# Side-chain swaps in a minibinder against UPF0248 protein HZB03_02475

The surface covered by the binder runs across the end of a helix, the loop after it, and a neighbouring short helix and strand, mixing nonpolar and acidic side chains. It belongs to UPF0248 protein HZB03_02475 from Candidatus Woesearchaeota archaeon, and the sequence used may be one domain of that protein.

Target sequence: MQPIRELLSKIMWDPNENPELYSIFYLDRIKNKLAEVTFEDIISISENFMLITHDDEQVDIPLHRVREVRCEGKLIWQRPKSEMD

Starting design, a 68-residue minibinder: SEEAERRAFRFYLEMLPEILRNPSISQSEIQRRAQDRARDFARSGSSRARMLIILYFKALIRLWRALQ

Computed backbone of the complex, before any changes:
Amino acid sequence: MQPIRELLSKIMWDPNENPELYSIFYLDRIKNKLAEVTFEDIISISENFMLITHDDEQVDIPLHRVREVRCEGKLIWQRPKSEMD
Amino acid sequence: SEEAERRAFRFYLEMLPEILRNPSISQSEIQRRAQDRARDFARSGSSRARMLIILYFKALIRLWRALQ
């Protein structure tokens, strides 16, 4: 399975990828449900976090909370259940 | 905004002649310049301009590849 950091960096910067086609779904621990973020709202990606804009605030989201990535609505990456804590 | 879009397009217009004049410029240098510009927009809070920089970077790389 491709590491999520490598996948997100590829979608963002690979010339053959169009970030506008993708959505990222992460676990919102406060609401205990998946939240959607698009690449337009990702400011940066580090080893273990992605910095996003949410409601005009900058928020660090741990990459291990990313559960799904979809391209044009189709699931293309999903966190294995063995890695979910 | 229209101003952020014009500033992002300015990046494309600045890079285009550089690549045409010097096709031996490396892909990693083009990417570094795009990343620096995208970082500047992220600090100003313009996420739309940042995305446009990324998309313009990809168009520039396609051009650069065609010149190799």

Every structure and binding outcome here came from computation, with nothing measured. The binder met the target through its second and third helices. Each variant carried one swap and was compared with the reference, meaning the best design up to that point.

## 1. p.Lys58Val

Binder Lys58, on helix 3, hydrogen-bonded to the backbone of target Ile11, Met12, Asp14 and Glu17 and lay against Trp13, Asp14 and Pro15. Relative to the reference, p.Lys58Val greatly weakened the predicted association. The variant had no reliable pose and was dropped. Lysine's amine probably anchored the binder among backbone carbonyls where the target helix ends, which a short, nonpolar valine cannot do.

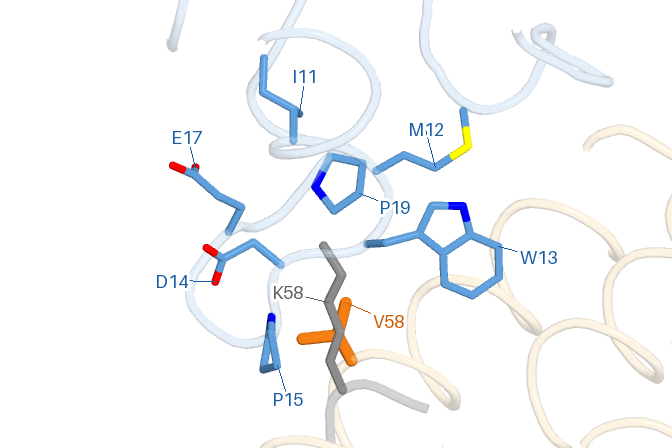
p.Lys58Val overlaid on the reference pose, with the old side chain gray, the new one orange, and target Ile11 through Pro15, Glu17 and Pro19 blue. Here and below, any dashes link polar atoms that lie close in one sampled model; the description keeps to bonds found in a majority of the models.

## 2. p.Gln35Asp

Binder Gln35, on helix 2, rested against target Trp13. With p.Gln35Asp, the design likely ranked below the reference as a binder. Its placement was uncertain, and Gln35 stayed. A shorter, charged side chain may have been a poor neighbour for the indole ring.

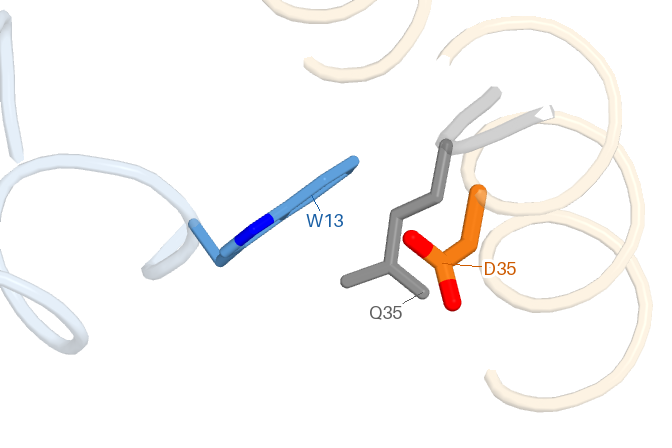
p.Gln35Asp beside target Trp13.

## 3. p.Gln31Leu

Binder Gln31, one turn earlier on helix 2, only grazed target Trp13. The predicted call on p.Gln31Leu was better binding. Leucine settled against Trp13, probably covering more of the ring with nonpolar surface. This variant became the reference.

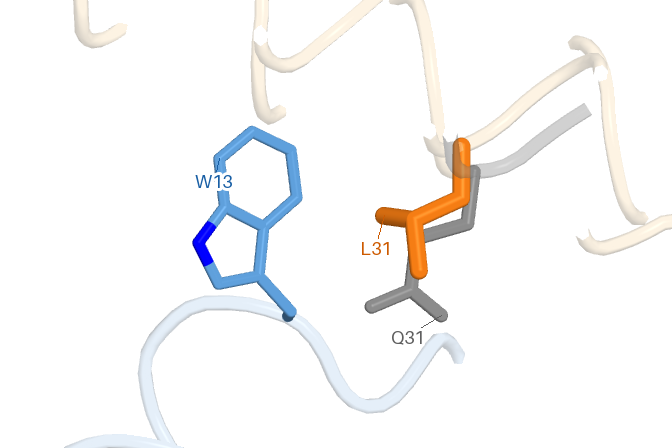
p.Gln31Leu beside target Trp13.

## 4. p.Met51Val

Binder Met51, on helix 3, touched target Pro19, Glu20, Phe39 and Glu40. In models of the complex, the p.Met51Val variant bound far less favorably than the reference. No dependable pose emerged, and the swap was discarded. Valine was probably too short to span this patch, and its branched shape also suits helices less well.

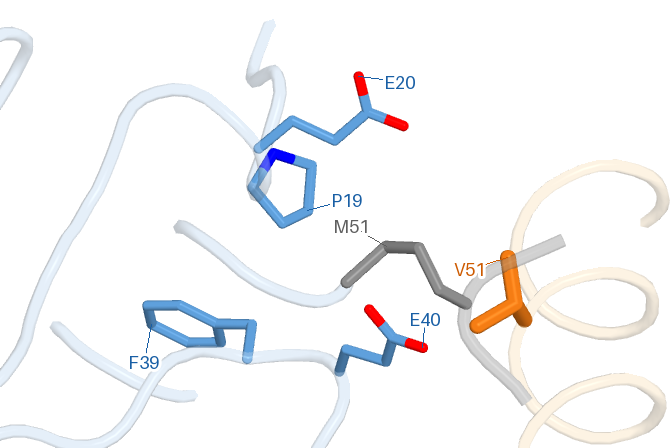
p.Met51Val among target Pro19, Glu20, Phe39 and Glu40.

## 5. p.Ser47Ala

Binder Ser47, early in helix 3, lay against target Glu40. With p.Ser47Ala, predicted binding came out weaker than for the reference. Alanine touched Asp41 instead, a small shift that did not clearly explain the loss. Serine was kept.

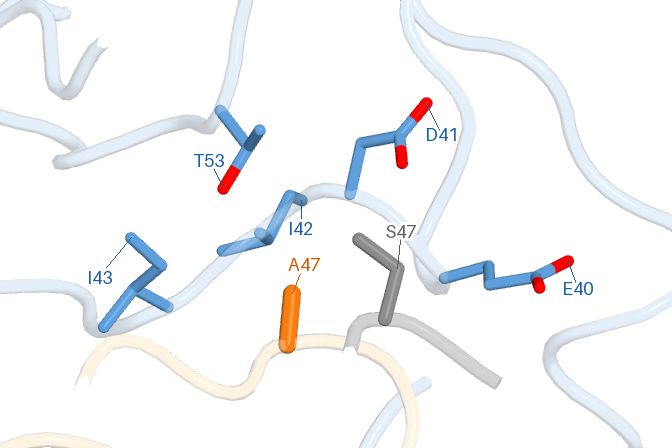
p.Ser47Ala near target Glu40, Asp41, Ile42, Ile43 and Thr53.

## 6. p.Met51Phe

Binder Met51 still sat against target Pro19, Glu20, Phe39 and Glu40. Relative to the reference, p.Met51Phe greatly strengthened the predicted association, and it was carried forward.

Phenylalanine met the same residues, so the gain probably came from a broad, rigid ring fitting better between Pro19 and Phe39. Binder Ser47 traded its packing against Glu40 for a hydrogen bond to that residue's backbone, and now touched Asp41 and Ile43. Binder Lys58 lost its bond to Ile11 and its contact with Trp13.

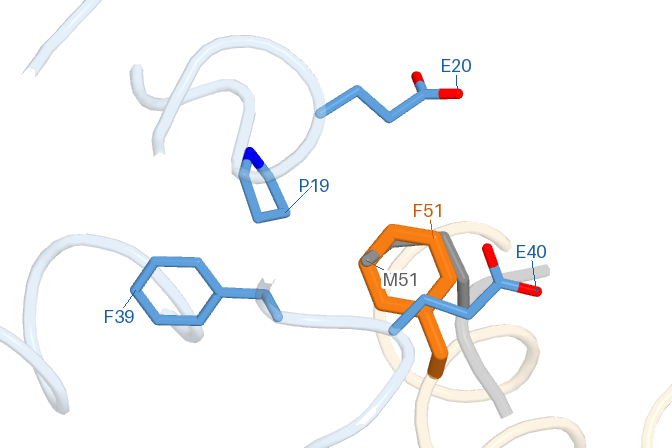
p.Met51Phe among target Pro19, Glu20, Phe39 and Glu40.

## 7. p.Ile54Leu

Binder Ile54, on helix 3, nestled against target Met12 and Trp13. With p.Ile54Leu, the design likely ranked far below the reference as a binder. Leucine kept both partners, and binder Arg50 even gained a hydrogen bond to the backbone of target Phe39, so the contacts did not account for the drop. The site may depend on isoleucine's particular branching. Ile54 was retained.

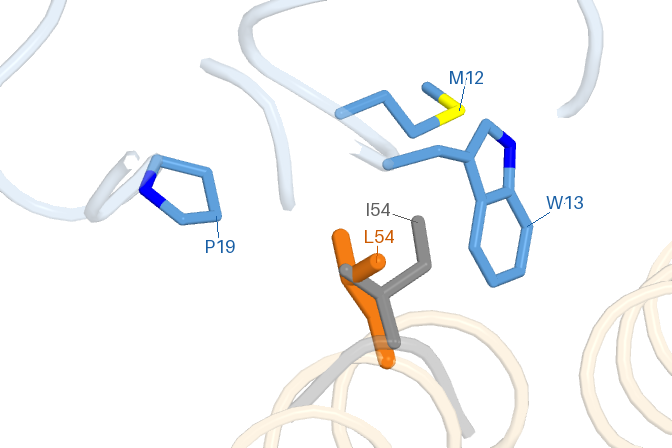
p.Ile54Leu with target Met12, Trp13 and Pro19.

## 8. p.Ala34Asp

Binder Ala34, on helix 2, set its methyl group against target Trp13. For p.Ala34Asp, the predicted call was much worse binding. The variant could not be placed with confidence and was set aside. Aspartate probably crowded the ring and forced a charge into a nonpolar space.

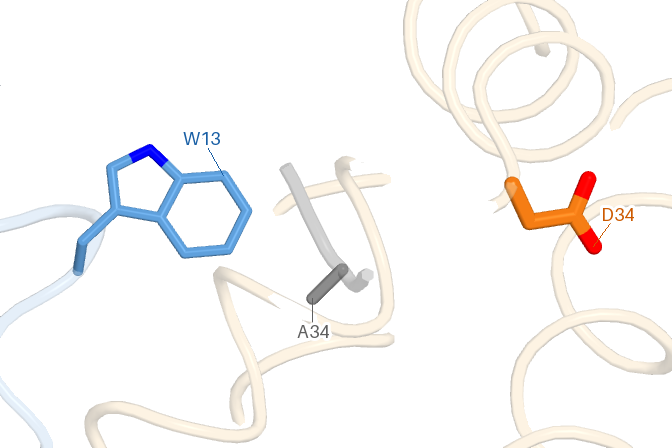
p.Ala34Asp overlaid on the reference pose, beside target Trp13.

## 9. p.Phe51Leu

Binder Phe51 covered target Pro19, Glu20, Phe39 and Glu40. In the modelled complex, the p.Phe51Leu variant bound far less favorably than the reference. Leucine no longer reached Glu20, although binder Lys58 regained its bond to the Ile11 backbone and touched Pro15. Being hydrophobic was apparently not enough here without suitable reach and shape. Phe51 stayed.

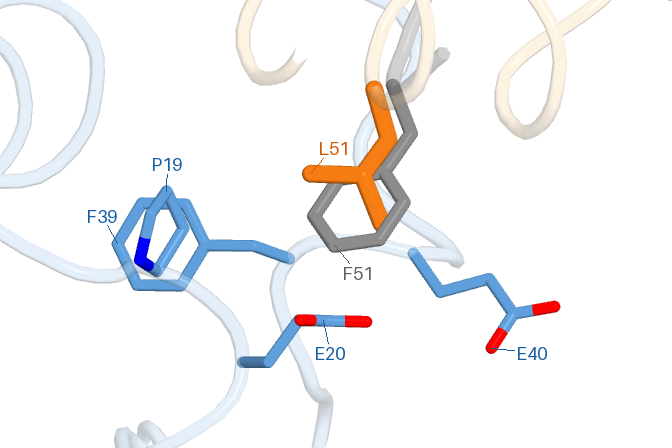
p.Phe51Leu among target Pro19, Glu20, Phe39 and Glu40.

## 10. p.Ser47Ala

With Phe51 in place, binder Ser47 hydrogen-bonded to the backbone of target Glu40 and touched Asp41 and Ile43. With p.Ser47Ala, predicted binding came out about equal to the reference, which was left unchanged. Alanine lost the bond but kept the other contacts. Since the same swap had been unfavorable in variant 5, the value of the hydroxyl seemed to depend on its surroundings.

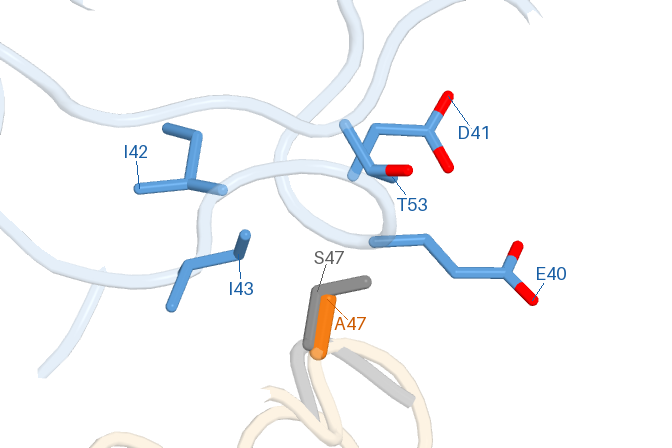
p.Ser47Ala near target Glu40, Asp41, Ile42, Ile43 and Thr53.

## 11. p.Ala66Ser

Binder Ala66, near the end of helix 3, had no consistent contact with the target. Relative to the reference, p.Ala66Ser weakened the predicted association and was not kept. Serine made no lasting contact either, so the interface offered no explanation. Its lower helix propensity may have played a part.

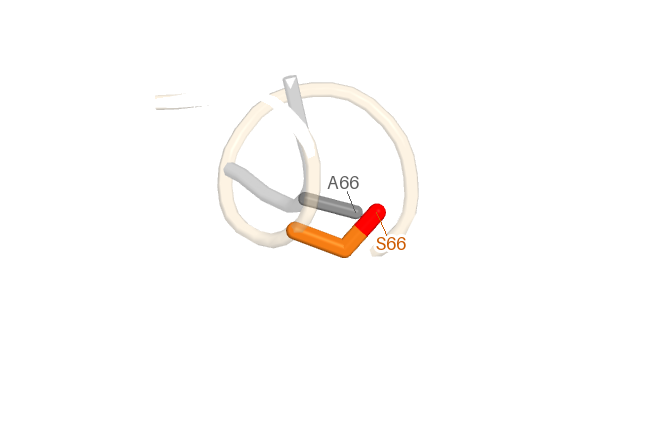
p.Ala66Ser, with no target residue close enough to be drawn.

## 12. p.Gln35Leu

Binder Gln35 lay alongside target Trp13. With p.Gln35Leu, the design likely ranked far below the reference as a binder. The pose was unreliable, and glutamine remained. Both a charged and a nonpolar replacement had now fared worse, suggesting that glutamine's slender chain and neutral polar tip suited this side of the ring.

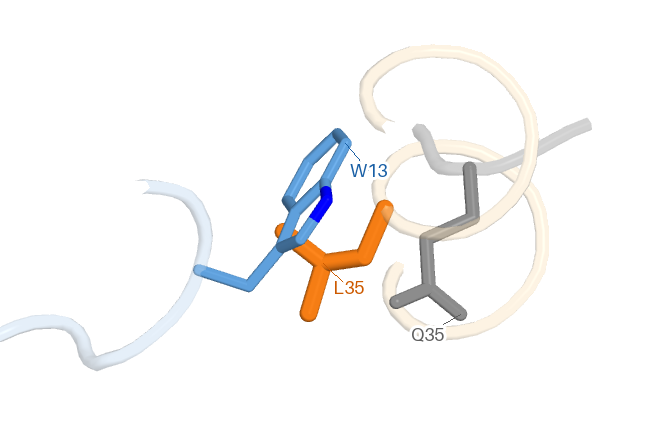
p.Gln35Leu overlaid on the reference pose, beside target Trp13.

## 13. p.Arg50Val

Binder Arg50, on helix 3, hydrogen-bonded to the backbone of target Ile42 and Ile43 and leaned on Ile43. The predicted call on p.Arg50Val was better binding, and the variant became the reference.

Valine only brushed those isoleucines. However, binder Ser47 gained a hydrogen bond to target Thr53, and binder Lys58 recovered its bond to the Ile11 backbone. Removing a long, charged side chain may have let the helix seat better, outweighing the bonds given up.

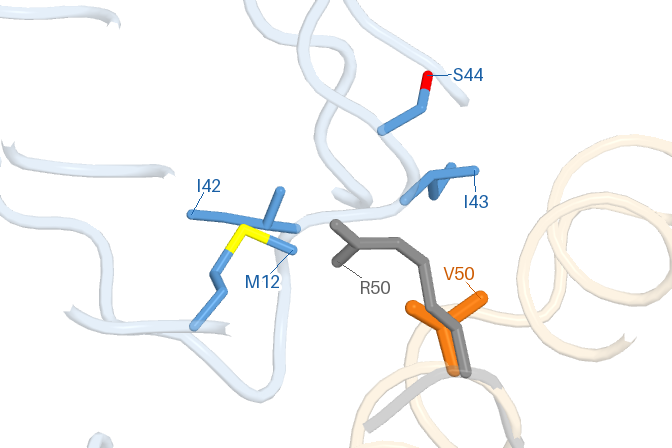
p.Arg50Val near target Met12, Ile42, Ile43 and Ser44.

## 14. p.Phe57Tyr

Binder Phe57, on helix 3, touched target Trp13 and Pro15. In models of the complex, the p.Phe57Tyr variant bound about as favorably as the reference. Tyrosine kept Trp13 but not Pro15, and its hydroxyl found no partner on the target. Either ring seemed adequate beside the tryptophan, and Phe57 stayed.

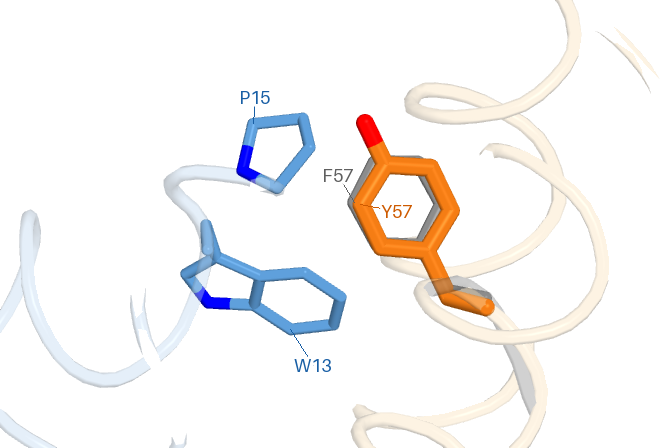
p.Phe57Tyr beside target Trp13 and Pro15.

## 15. p.Arg65Asn

Binder Arg65, late in helix 3, hydrogen-bonded to target Asn16. With p.Arg65Asn, predicted binding came out about level with the reference. The shorter asparagine held no stable contact with the target, suggesting that this peripheral bond was worth little, perhaps because water competed for it. The swap was not adopted.

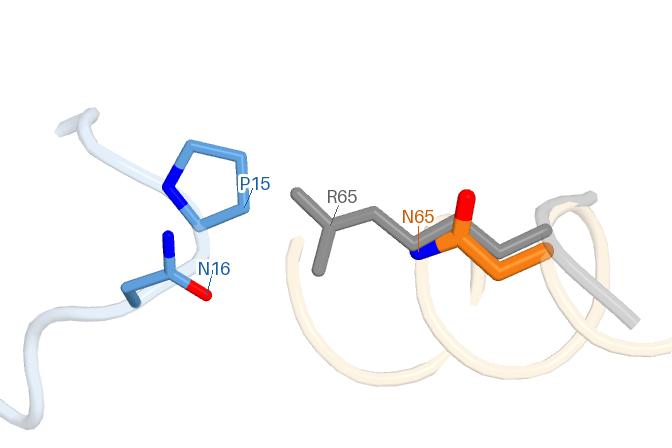
p.Arg65Asn near target Pro15 and Asn16.

## 16. p.Phe51Met

Binder Phe51, now next to Val50, contacted target Pro19, Glu20, Phe39 and Glu40. Relative to the reference, p.Phe51Met weakened the predicted association. Methionine missed Glu20 and binder Leu55 lost Pro19, while binder Lys58 picked up Trp13 and Pro15. As in variant 6, the ring appeared to fill the patch better than a flexible chain, and it was kept.

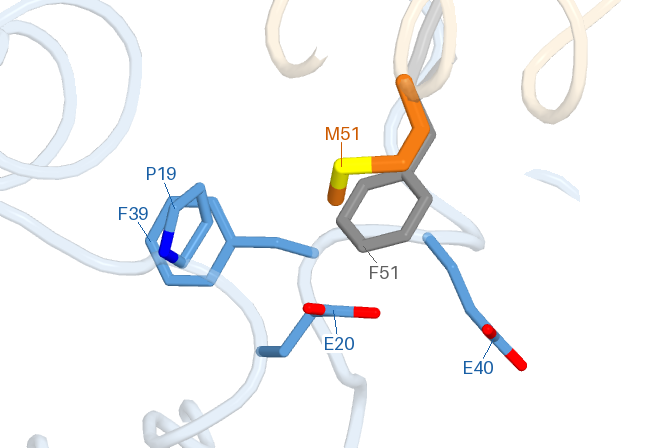
p.Phe51Met among target Pro19, Glu20, Phe39 and Glu40.

## 17. p.Ser47Ala

Binder Ser47 now hydrogen-bonded to target Thr53 as well as the Glu40 backbone, and touched Asp41 and Ile43. With p.Ser47Ala, the design likely ranked alongside the reference as a binder. Alanine preserved the packing without the bonds, so these probably added little in this background. Serine stayed.

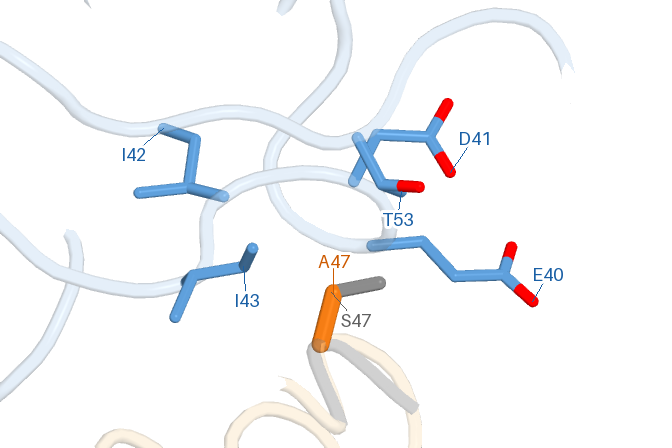
p.Ser47Ala near target Glu40, Asp41, Ile42, Ile43 and Thr53.

## The resulting design

The best design overall was variant 13, carrying p.Gln31Leu + p.Arg50Val + p.Met51Phe. It was predicted to bind far better than the starting design, and its interface was modelled with confidence.

Final sequence: SEEAERRAFRFYLEMLPEILRNPSISQSEILRRAQDRARDFARSGSSRAVFLIILYFKALIRLWRALQ

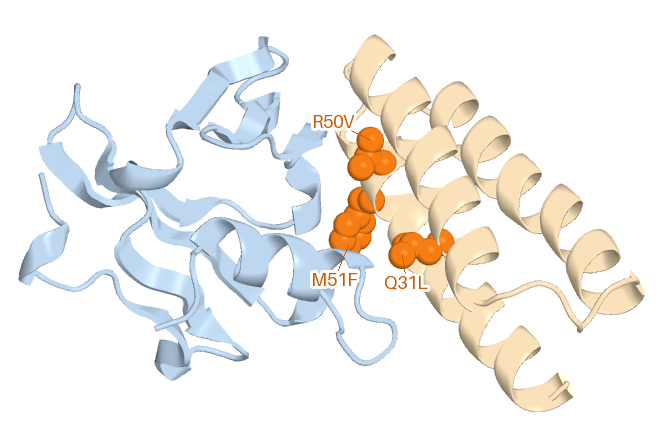
The whole final complex, with the target pale blue, the binder pale orange, and side chains that differ from the start as orange spheres.

## What this target wants from a binder

The predictions favored a close-fitting, largely nonpolar cradle for target Trp13, formed by binder Leu31, Ala34, Gln35, Ala38, Ile54 and Phe57. Leucine improved on glutamine at 31, and either phenylalanine or tyrosine served at 57. Ala34, Gln35 and Ile54 were best left alone, while Ala38 went untested.

The models also favored phenylalanine at binder position 51, over target Pro19, Glu20, Phe39 and Glu40, and lysine at 58, reaching the target backbone from Ile11 to Glu17. Other hydrogen bonds mattered less. Valine was preferred to arginine at 50, asparagine was tolerated at 65, and serine and alanine were interchangeable at 47 once Phe51 was present.

The changes to avoid, as predicted, were aspartate beside Trp13 at 34 or 35, leucine at 35 or 54, valine, leucine or methionine at 51, valine at 58, and serine at 66, even though that position lay off the interface.